Researcher: The target is a DUF1795 domain-containing protein from Granulicella: MEQFETVGNWRITVLPKGWSYIAGFGIRQDLPDSGSTPANVSLREDQLEGKDTLSTYIQAQSKLLGQYLDSPRMAGPQPISFPKAEEASLFLVRHAPDAAGPMLHAQTYVRFGRWVGIVTLTTPDSALKAVRPDYDTFLKGLQVVSEQGGAGQNATEGLR

The starting design is a 64-residue minibinder: MKERKRRQRLFLTFVVPNGQPSLPIFIDITIDITEKDGKITKDITTLYFYPDGSVKEEERIEKE

Predicted starting complex, target first:
């Protein structure tokens, strides 16, 4: 049975087996009683200001990430396709905080007009290969409910 | 000199082992920047999201 959960203007239509929805955040792996650290996916949104483009937005994000993370290694942005988005880019951030060990943030930035969506997979670097199929499945069902300034009830129609 | 305002957002996500309810999994940072008469004020709001679904808010003002 198909489930529809939302985070802001994001609409989740597929929840991978072994993952749970977290209201206001996104989804997280269910790894109770395992030795493995759960991966998660966060869903966020923002607005472009002034003459900003998606490219300048990501550039500003990378600068902020460099200020808040300890010695991050960044790759991209790399233009990609995302369903119905006017443009999208993949941006990768790796760092290894002392307490947490090596981790990857795989960010997908999408743009519809002045609206920017940010989807971030966060996973231990060592778990990426195992997590990747679930993330790909989740992304195939991920939709934007509204194009500007409001929540719509016909997300699949608006995204097409 | 006119007053100018802009907003920056930063989203920091963490991997947290199970059984660590005191550690946030996600931090949402909003920086509201006001420039007036050559002076910059940053109003920084930080939301901490925890594994149990609870949220903690902090606010900090920086003047430059």
């Amino acid at each position: 049975m198909e489930q529809f959960e939302t985070v802001g203007n994001w609409r989740i239509t597929v929840l991978p087996k072994g993952w749970s929805y977290i209201a206001g955040f996104g989804i997280r792996q269910d790894l109770p009683d395992s030795g493995s650290t759960p991966a998660n996916v966060s869903l966020r949104e923002d607005q472009l200001e002034g003459k900003d483009t998606l490219s300048t937005y990501i550039q500003a994000q990378s600068k902020l990430l460099g200020q808040y993370l300890d010695s991050p290694r960044m790759a991209g942005p790399q233009p990609i396709s995302f369903p119905k988005a006017e443009e999208a880019s993949l941006f990768l951030v790796r760092h290894a905080p002392d307490a947490a060990g090596p981790m990857l943030h795989a960010q997908t930035y999408v743009r519809f007009g002045r609206w920017v969506g940010i989807v971030t997979l966060t996973t231990p670097d060592s778990a990426l290969k195992a997590v990747r199929p679930d993330y790909d499945t989740f992304l195939k069902g991920l939709q934007v409910v509204s194009e500007q300034g409001g929540a719509g009830q016909n997300a699949t129609e608006g995204l097409r | 000199m006119k007053e100018r305002k802009r907003r920056q957002r930063l989203f920091l996500t963490f991997v947290v082992p199970n059984g660590q309810p005191s550690l946030p999994i996600f931090i949402d940072i909003t920086i509201d920047i006001t420039e007036k008469d050559g002076k910059i004020t940053k109003d920084i709001t930080t939301l901490y999201f925890y594994p149990d679904g609870s949220v903690k808010e902090e606010e900090r003002i920086e003047k430059e």

How does it sit on the target?

Modeller: All the structures and binding effects here are computed predictions, not measurements. The binder's first strand runs across the target, with L10 and L12 against a helix and F11 and T13 against the target's strands. The following loop adds V15, V16 and N18, and the second strand sets I25 and F26 against target F25.

Researcher: With that as the parent sequence, what's the binding verdict on L10W?

Modeller: Unfavorable: weaker predicted binding. In the first strand, leucine rests against L64 and Y68 of the target's helix. The tryptophan variant cannot be placed reliably, perhaps because its double ring is too bulky for that spot.

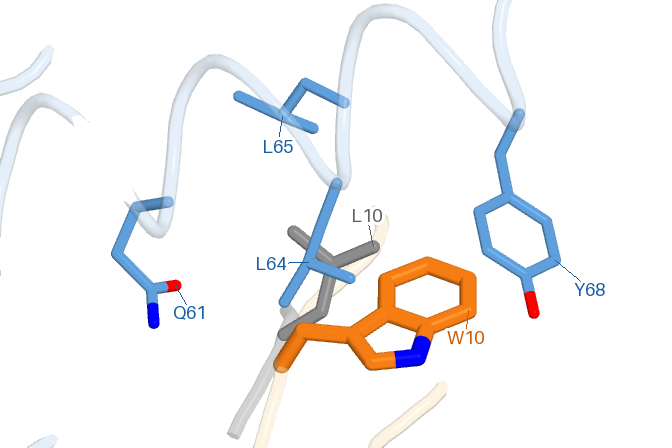
L10W is shown with the old side chain in gray, the new one in orange and target residues Q61, L64, L65 and Y68 in blue. Dashes in these pictures mark polar contacts in a single prediction; the text goes by what most predictions agree on, which may be fewer bonds.

Researcher: Would the binder hold on more firmly with I25A?

Modeller: No, less firmly, according to the prediction. This second-strand isoleucine leans on target F25. Alanine probably leaves too little nonpolar surface against that ring, and no dependable complex emerges.

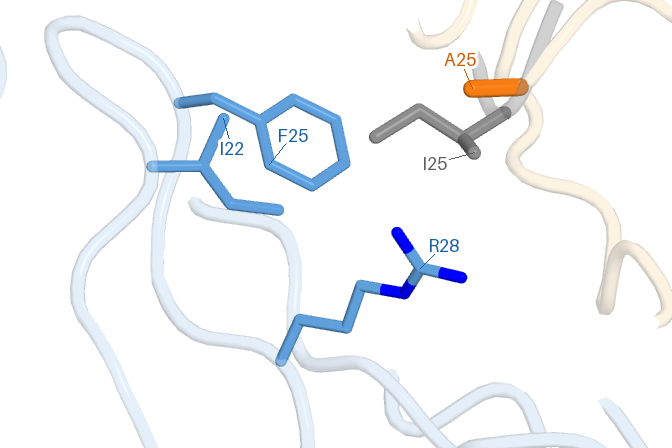
I25A is shown with target I22, F25 and R28.

Researcher: Does F11E improve recognition of the target?

Modeller: No, predicted recognition worsens sharply. The first-strand phenylalanine lies against target R44 and I118, whereas the glutamate variant has no clear placement. An acid might seem suited to arginine, but it apparently cannot replace the ring's broad packing surface.

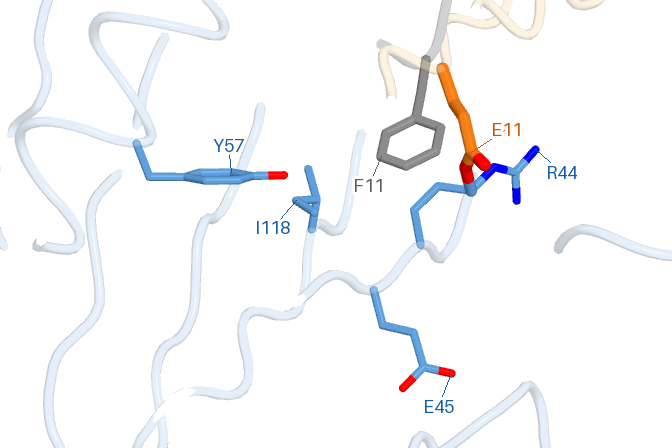
F11E is shown with target R44, E45, Y57 and I118.

Researcher: Is the T13L variant an upgrade or a downgrade?

Modeller: A predicted downgrade. Threonine in the first strand meets target T122, and with leucine the binding arrangement becomes uncertain. Threonine's small, beta-branched side chain suits strands, and the longer leucine may not fit.

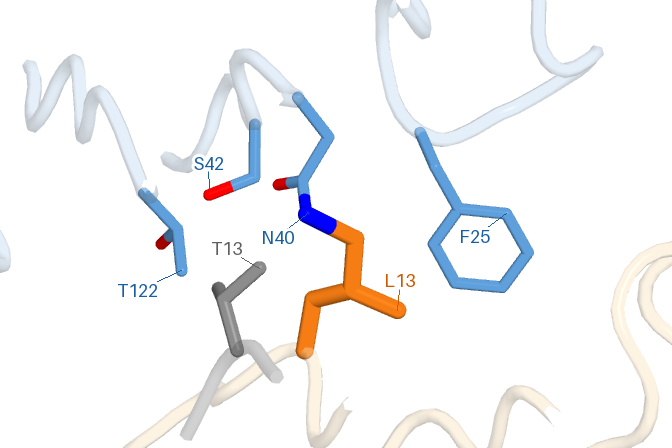
T13L is shown with target F25, N40, S42 and T122.

Researcher: What's the verdict on F26Q?

Modeller: Favorable: much stronger predicted binding. In the second strand, phenylalanine lies against target F25, S42 and R44. Glutamine keeps the packing with F25 and R44 and hydrogen-bonds to S42, suggesting that this hydroxyl prefers a polar partner. Elsewhere, binder F11 gains contact with target D46, binder T13 meets target S42, and binder N18 hydrogen-bonds to the backbone of target D33. This variant becomes the parent sequence.

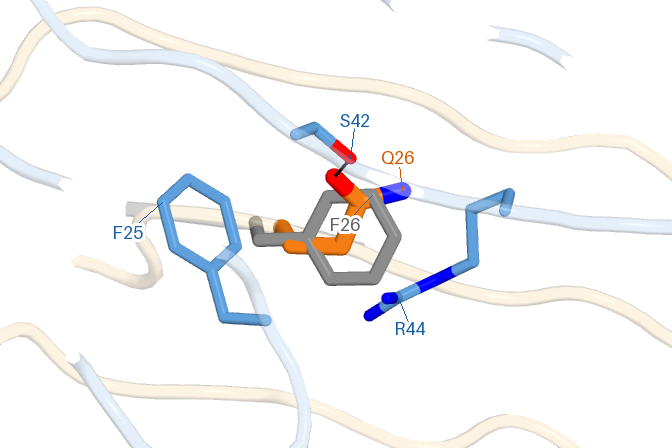
F26Q is shown with target F25, S42 and R44.

Researcher: Would D28F give that new parent a firmer hold?

Modeller: No, the modelled hold is far weaker. The second-strand aspartate sits against target R44 and forms a salt bridge with it. Phenylalanine removes the charge and adds bulk, either of which could explain why the variant finds no convincing fit.

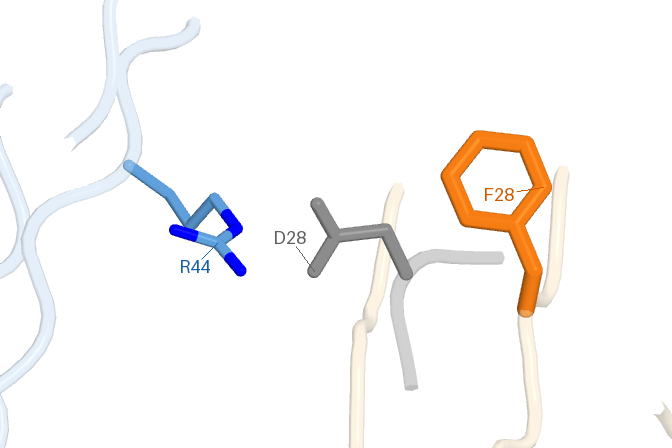
D28F is shown with target R44.

Researcher: Does Y50K improve recognition?

Modeller: Yes, predicted recognition improves. This third-strand position only grazes target I22, whether it holds tyrosine or lysine, so the contacts don't explain the gain. The parent sequence now carries both F26Q and Y50K.

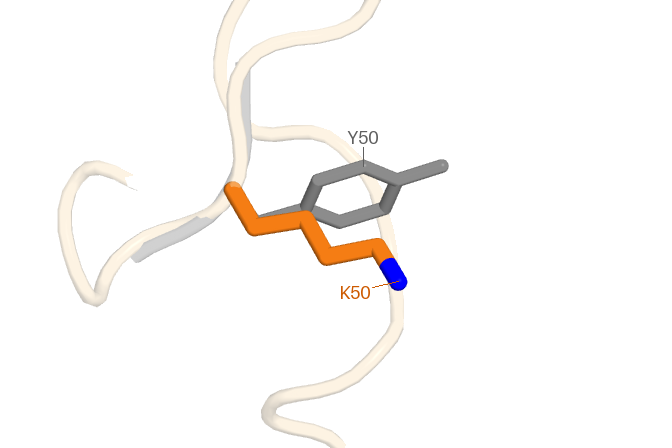
Y50K is shown with no target residue close enough to be drawn.

Researcher: Is G53W a step up or down?

Modeller: A long step down in computed binding. Glycine in the fourth strand just brushes target I22 and A23. There may be no room for a large side chain there, and the tryptophan variant cannot be positioned with confidence.

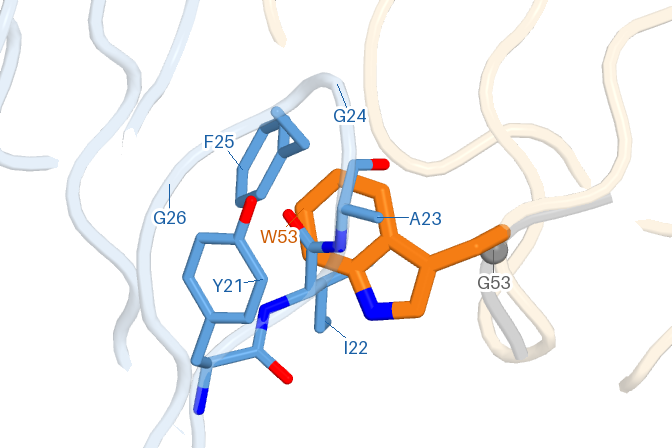
The G53W variant is laid onto the earlier design's pose, with target residues Y21 through G26.

Researcher: What's the binding verdict on L12D?

Modeller: Very unfavorable: binding is expected to be much weaker. The first-strand leucine rests on Y68 in the target's helix. Short, charged aspartate is probably a poor partner for that ring, and the swap leaves no reliable complex.

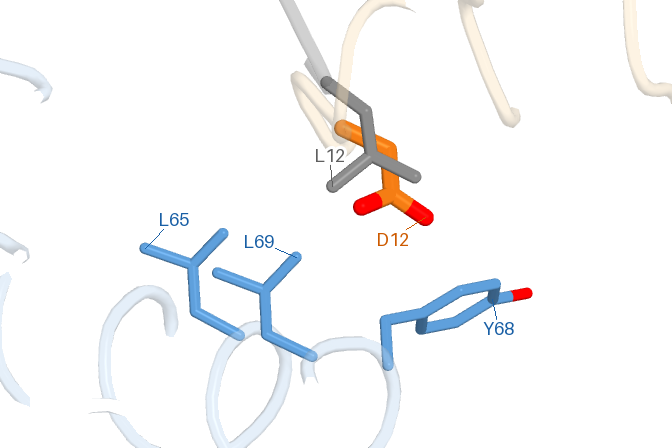
The L12D variant is laid onto the earlier design's pose, with target L65, Y68 and L69.

Researcher: Would the binder grip more firmly with F11V?

Modeller: No, far less firmly in the prediction. Phenylalanine spans target R44 and I118, while valine leaves the binder's position in doubt. Since valine is nonpolar and suffers as glutamate does, the site seems to need the ring's size and shape.

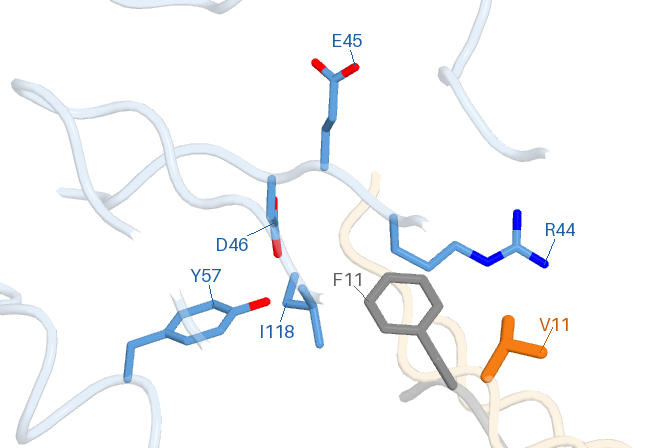
F11V is shown with target R44, E45, D46, Y57 and I118.

Researcher: Does D28E help the binder recognize the target?

Modeller: No, computed recognition is far worse. Glutamate keeps the salt bridge to target R44 but loses aspartate's packing against it. Binder R9 gains a salt bridge to target D46, yet loses its hydrogen bond to the backbone of target E45. Binder T13 also parts from target S42, and binder N18 from the backbone of target D33. The extra methylene may nudge the whole interface, so the same charge seems insufficient.

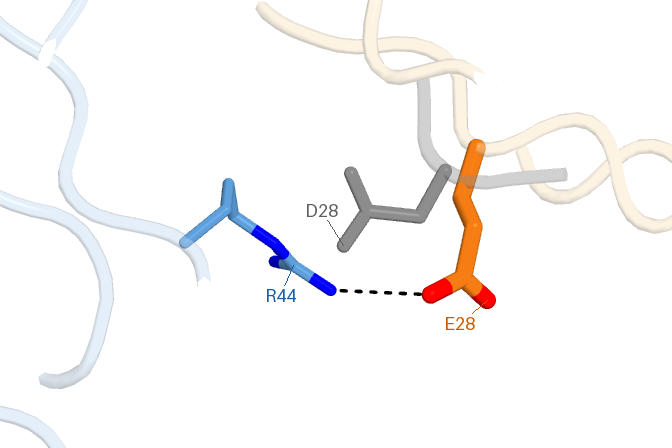
D28E is shown with target R44.

Researcher: On the current parent sequence, is T13L an upgrade or a downgrade?

Modeller: A large predicted downgrade. Binder T13 now nestles against target F25 and S42, and leucine again gives no trustworthy placement. Losing in both backgrounds suggests that space here is tight.

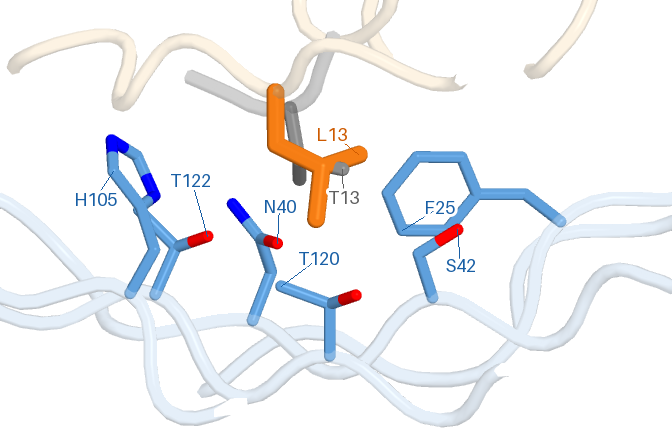
T13L is shown with target F25, N40, S42, H105, T120 and T122.

Researcher: What's the verdict on P17Q?

Modeller: Unfavorable: weaker modelled binding. This loop proline only skims target R28, S36 and T37. Glutamine settles against T37, but neighbouring binder N18 loses its contact with target S34 and its hydrogen bond to the backbone of target D33. Binder R9 also loses its bond to the backbone of target E45. Proline's rigidity may be what keeps the loop in shape.

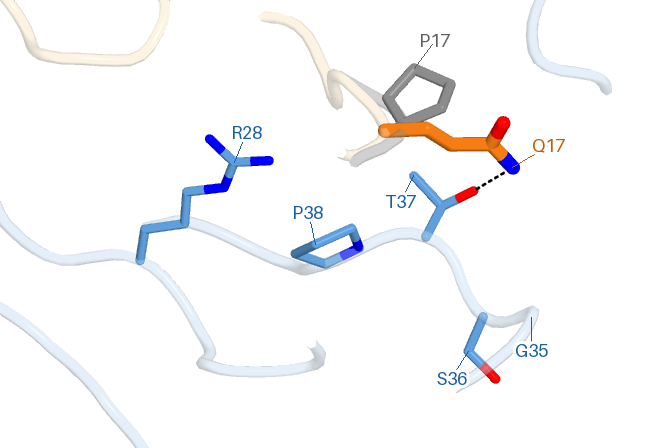
P17Q is shown with target R28, G35, S36, T37 and P38.

Researcher: Would F49Y make the hold firmer?

Modeller: No, it is predicted to be about as firm as before. Either ring on the third strand lies against target G24, and the added hydroxyl appears to offer little. Binder R9's hydrogen bond to the backbone of target E45 disappears without evident cost. The parent sequence keeps F49.

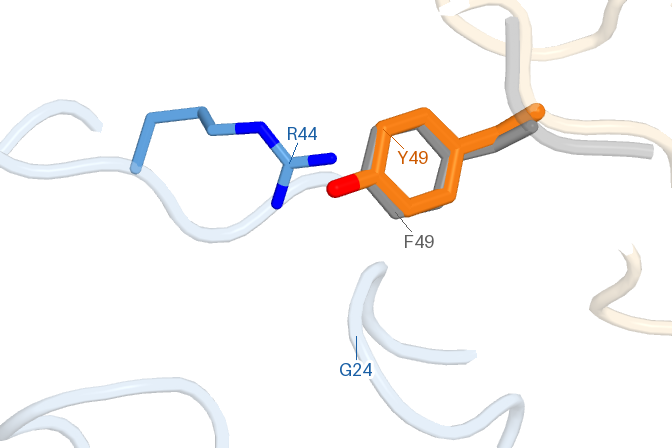
F49Y is shown with target G24 and R44.

Researcher: Does Q26I improve recognition?

Modeller: No, predicted recognition falls steeply. Glutamine touches target F25 and R44 while hydrogen-bonding to target S42, and the isoleucine variant has no well-defined fit. Neither isoleucine nor the original phenylalanine can make that side-chain bond, which supports the idea that it matters.

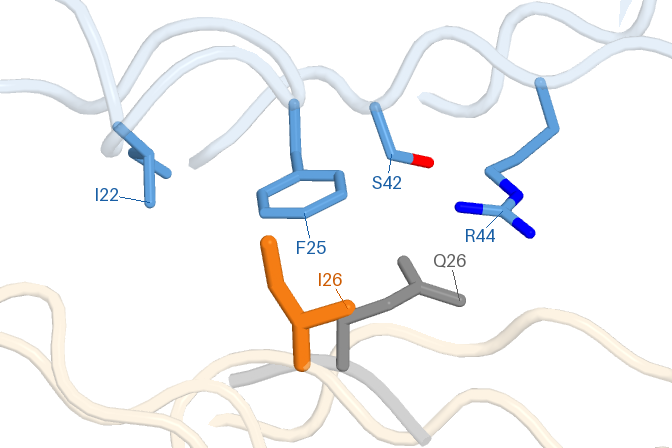
Q26I is shown with target I22, F25, S42 and R44.

Researcher: Is D28L an upgrade or a downgrade?

Modeller: A severe downgrade in the prediction. Leucine roughly resembles aspartate in shape but cannot form its salt bridge with target R44, and the complex becomes uncertain. Taken with the other swaps here, this suggests that both negative charge and short reach matter.

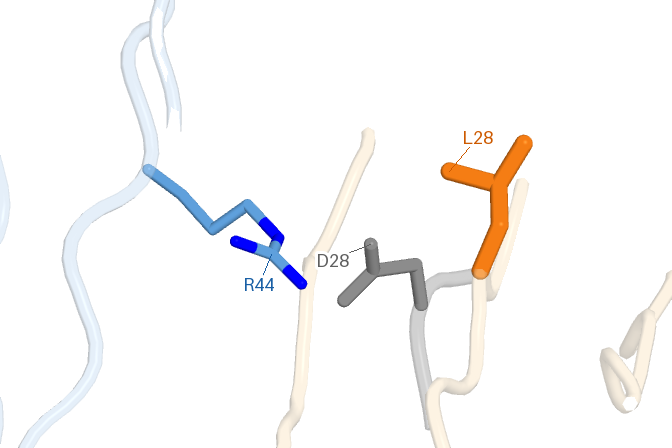
D28L is shown with target R44.

Researcher: What's the binding verdict on R7P?

Modeller: Unfavorable: much weaker expected binding. Arginine makes only glancing contact with target E49, which hardly explains why the proline variant cannot be placed reliably. More likely, proline's constrained backbone and missing amide hydrogen disturb the binder's first strand.

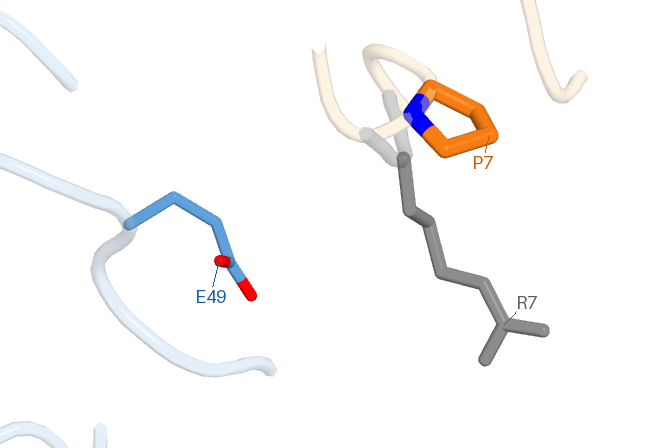
R7P is shown with target E49.

Researcher: Which variant ranks best overall?

Modeller: The one carrying F26Q and Y50K, which has a confidently modelled interface and is predicted to bind far better than the start: MKERKRRQRLFLTFVVPNGQPSLPIQIDITIDITEKDGKITKDITTLYFKPDGSVKEEERIEKE

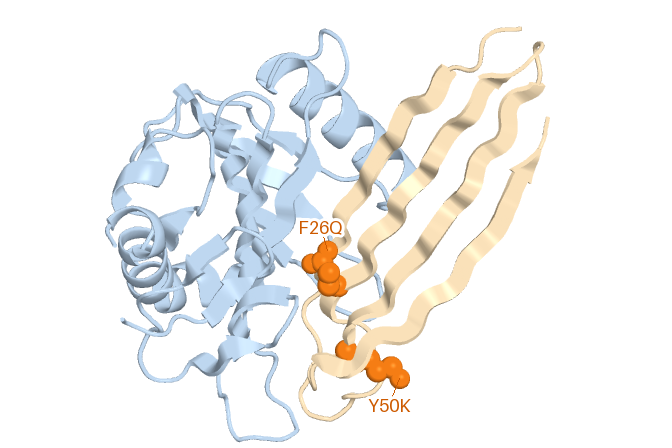
The whole final complex is shown with the target in pale blue, the binder in pale orange and the side chains changed by F26Q and Y50K as orange spheres.

Researcher: So what does this target want from a binder?

Modeller: The predictions favor a first strand with leucines at 10 and 12 against the helix around target Y68, an aromatic ring at 11 against target R44 and I118, and a compact threonine at 13. In the loop, they favor proline at 17, beside N18 and its hydrogen bonds to target R28, S36 and the nearby backbone. Binder V15 also packs there, though neither it nor N18 is tested by a swap.

On the second strand, they favor nonpolar bulk at 25 against target F25, glutamine at 26 to hydrogen-bond with target S42, and aspartate specifically at 28 for target R44. On the third strand, either phenylalanine or tyrosine serves at 49, and lysine is preferred to tyrosine at 50 for unclear reasons. They argue against enlarging binder positions 10, 13 or 53, shrinking 11 or 25, putting acids at 11 or 12, making 26 or 28 nonpolar, and placing proline at 7.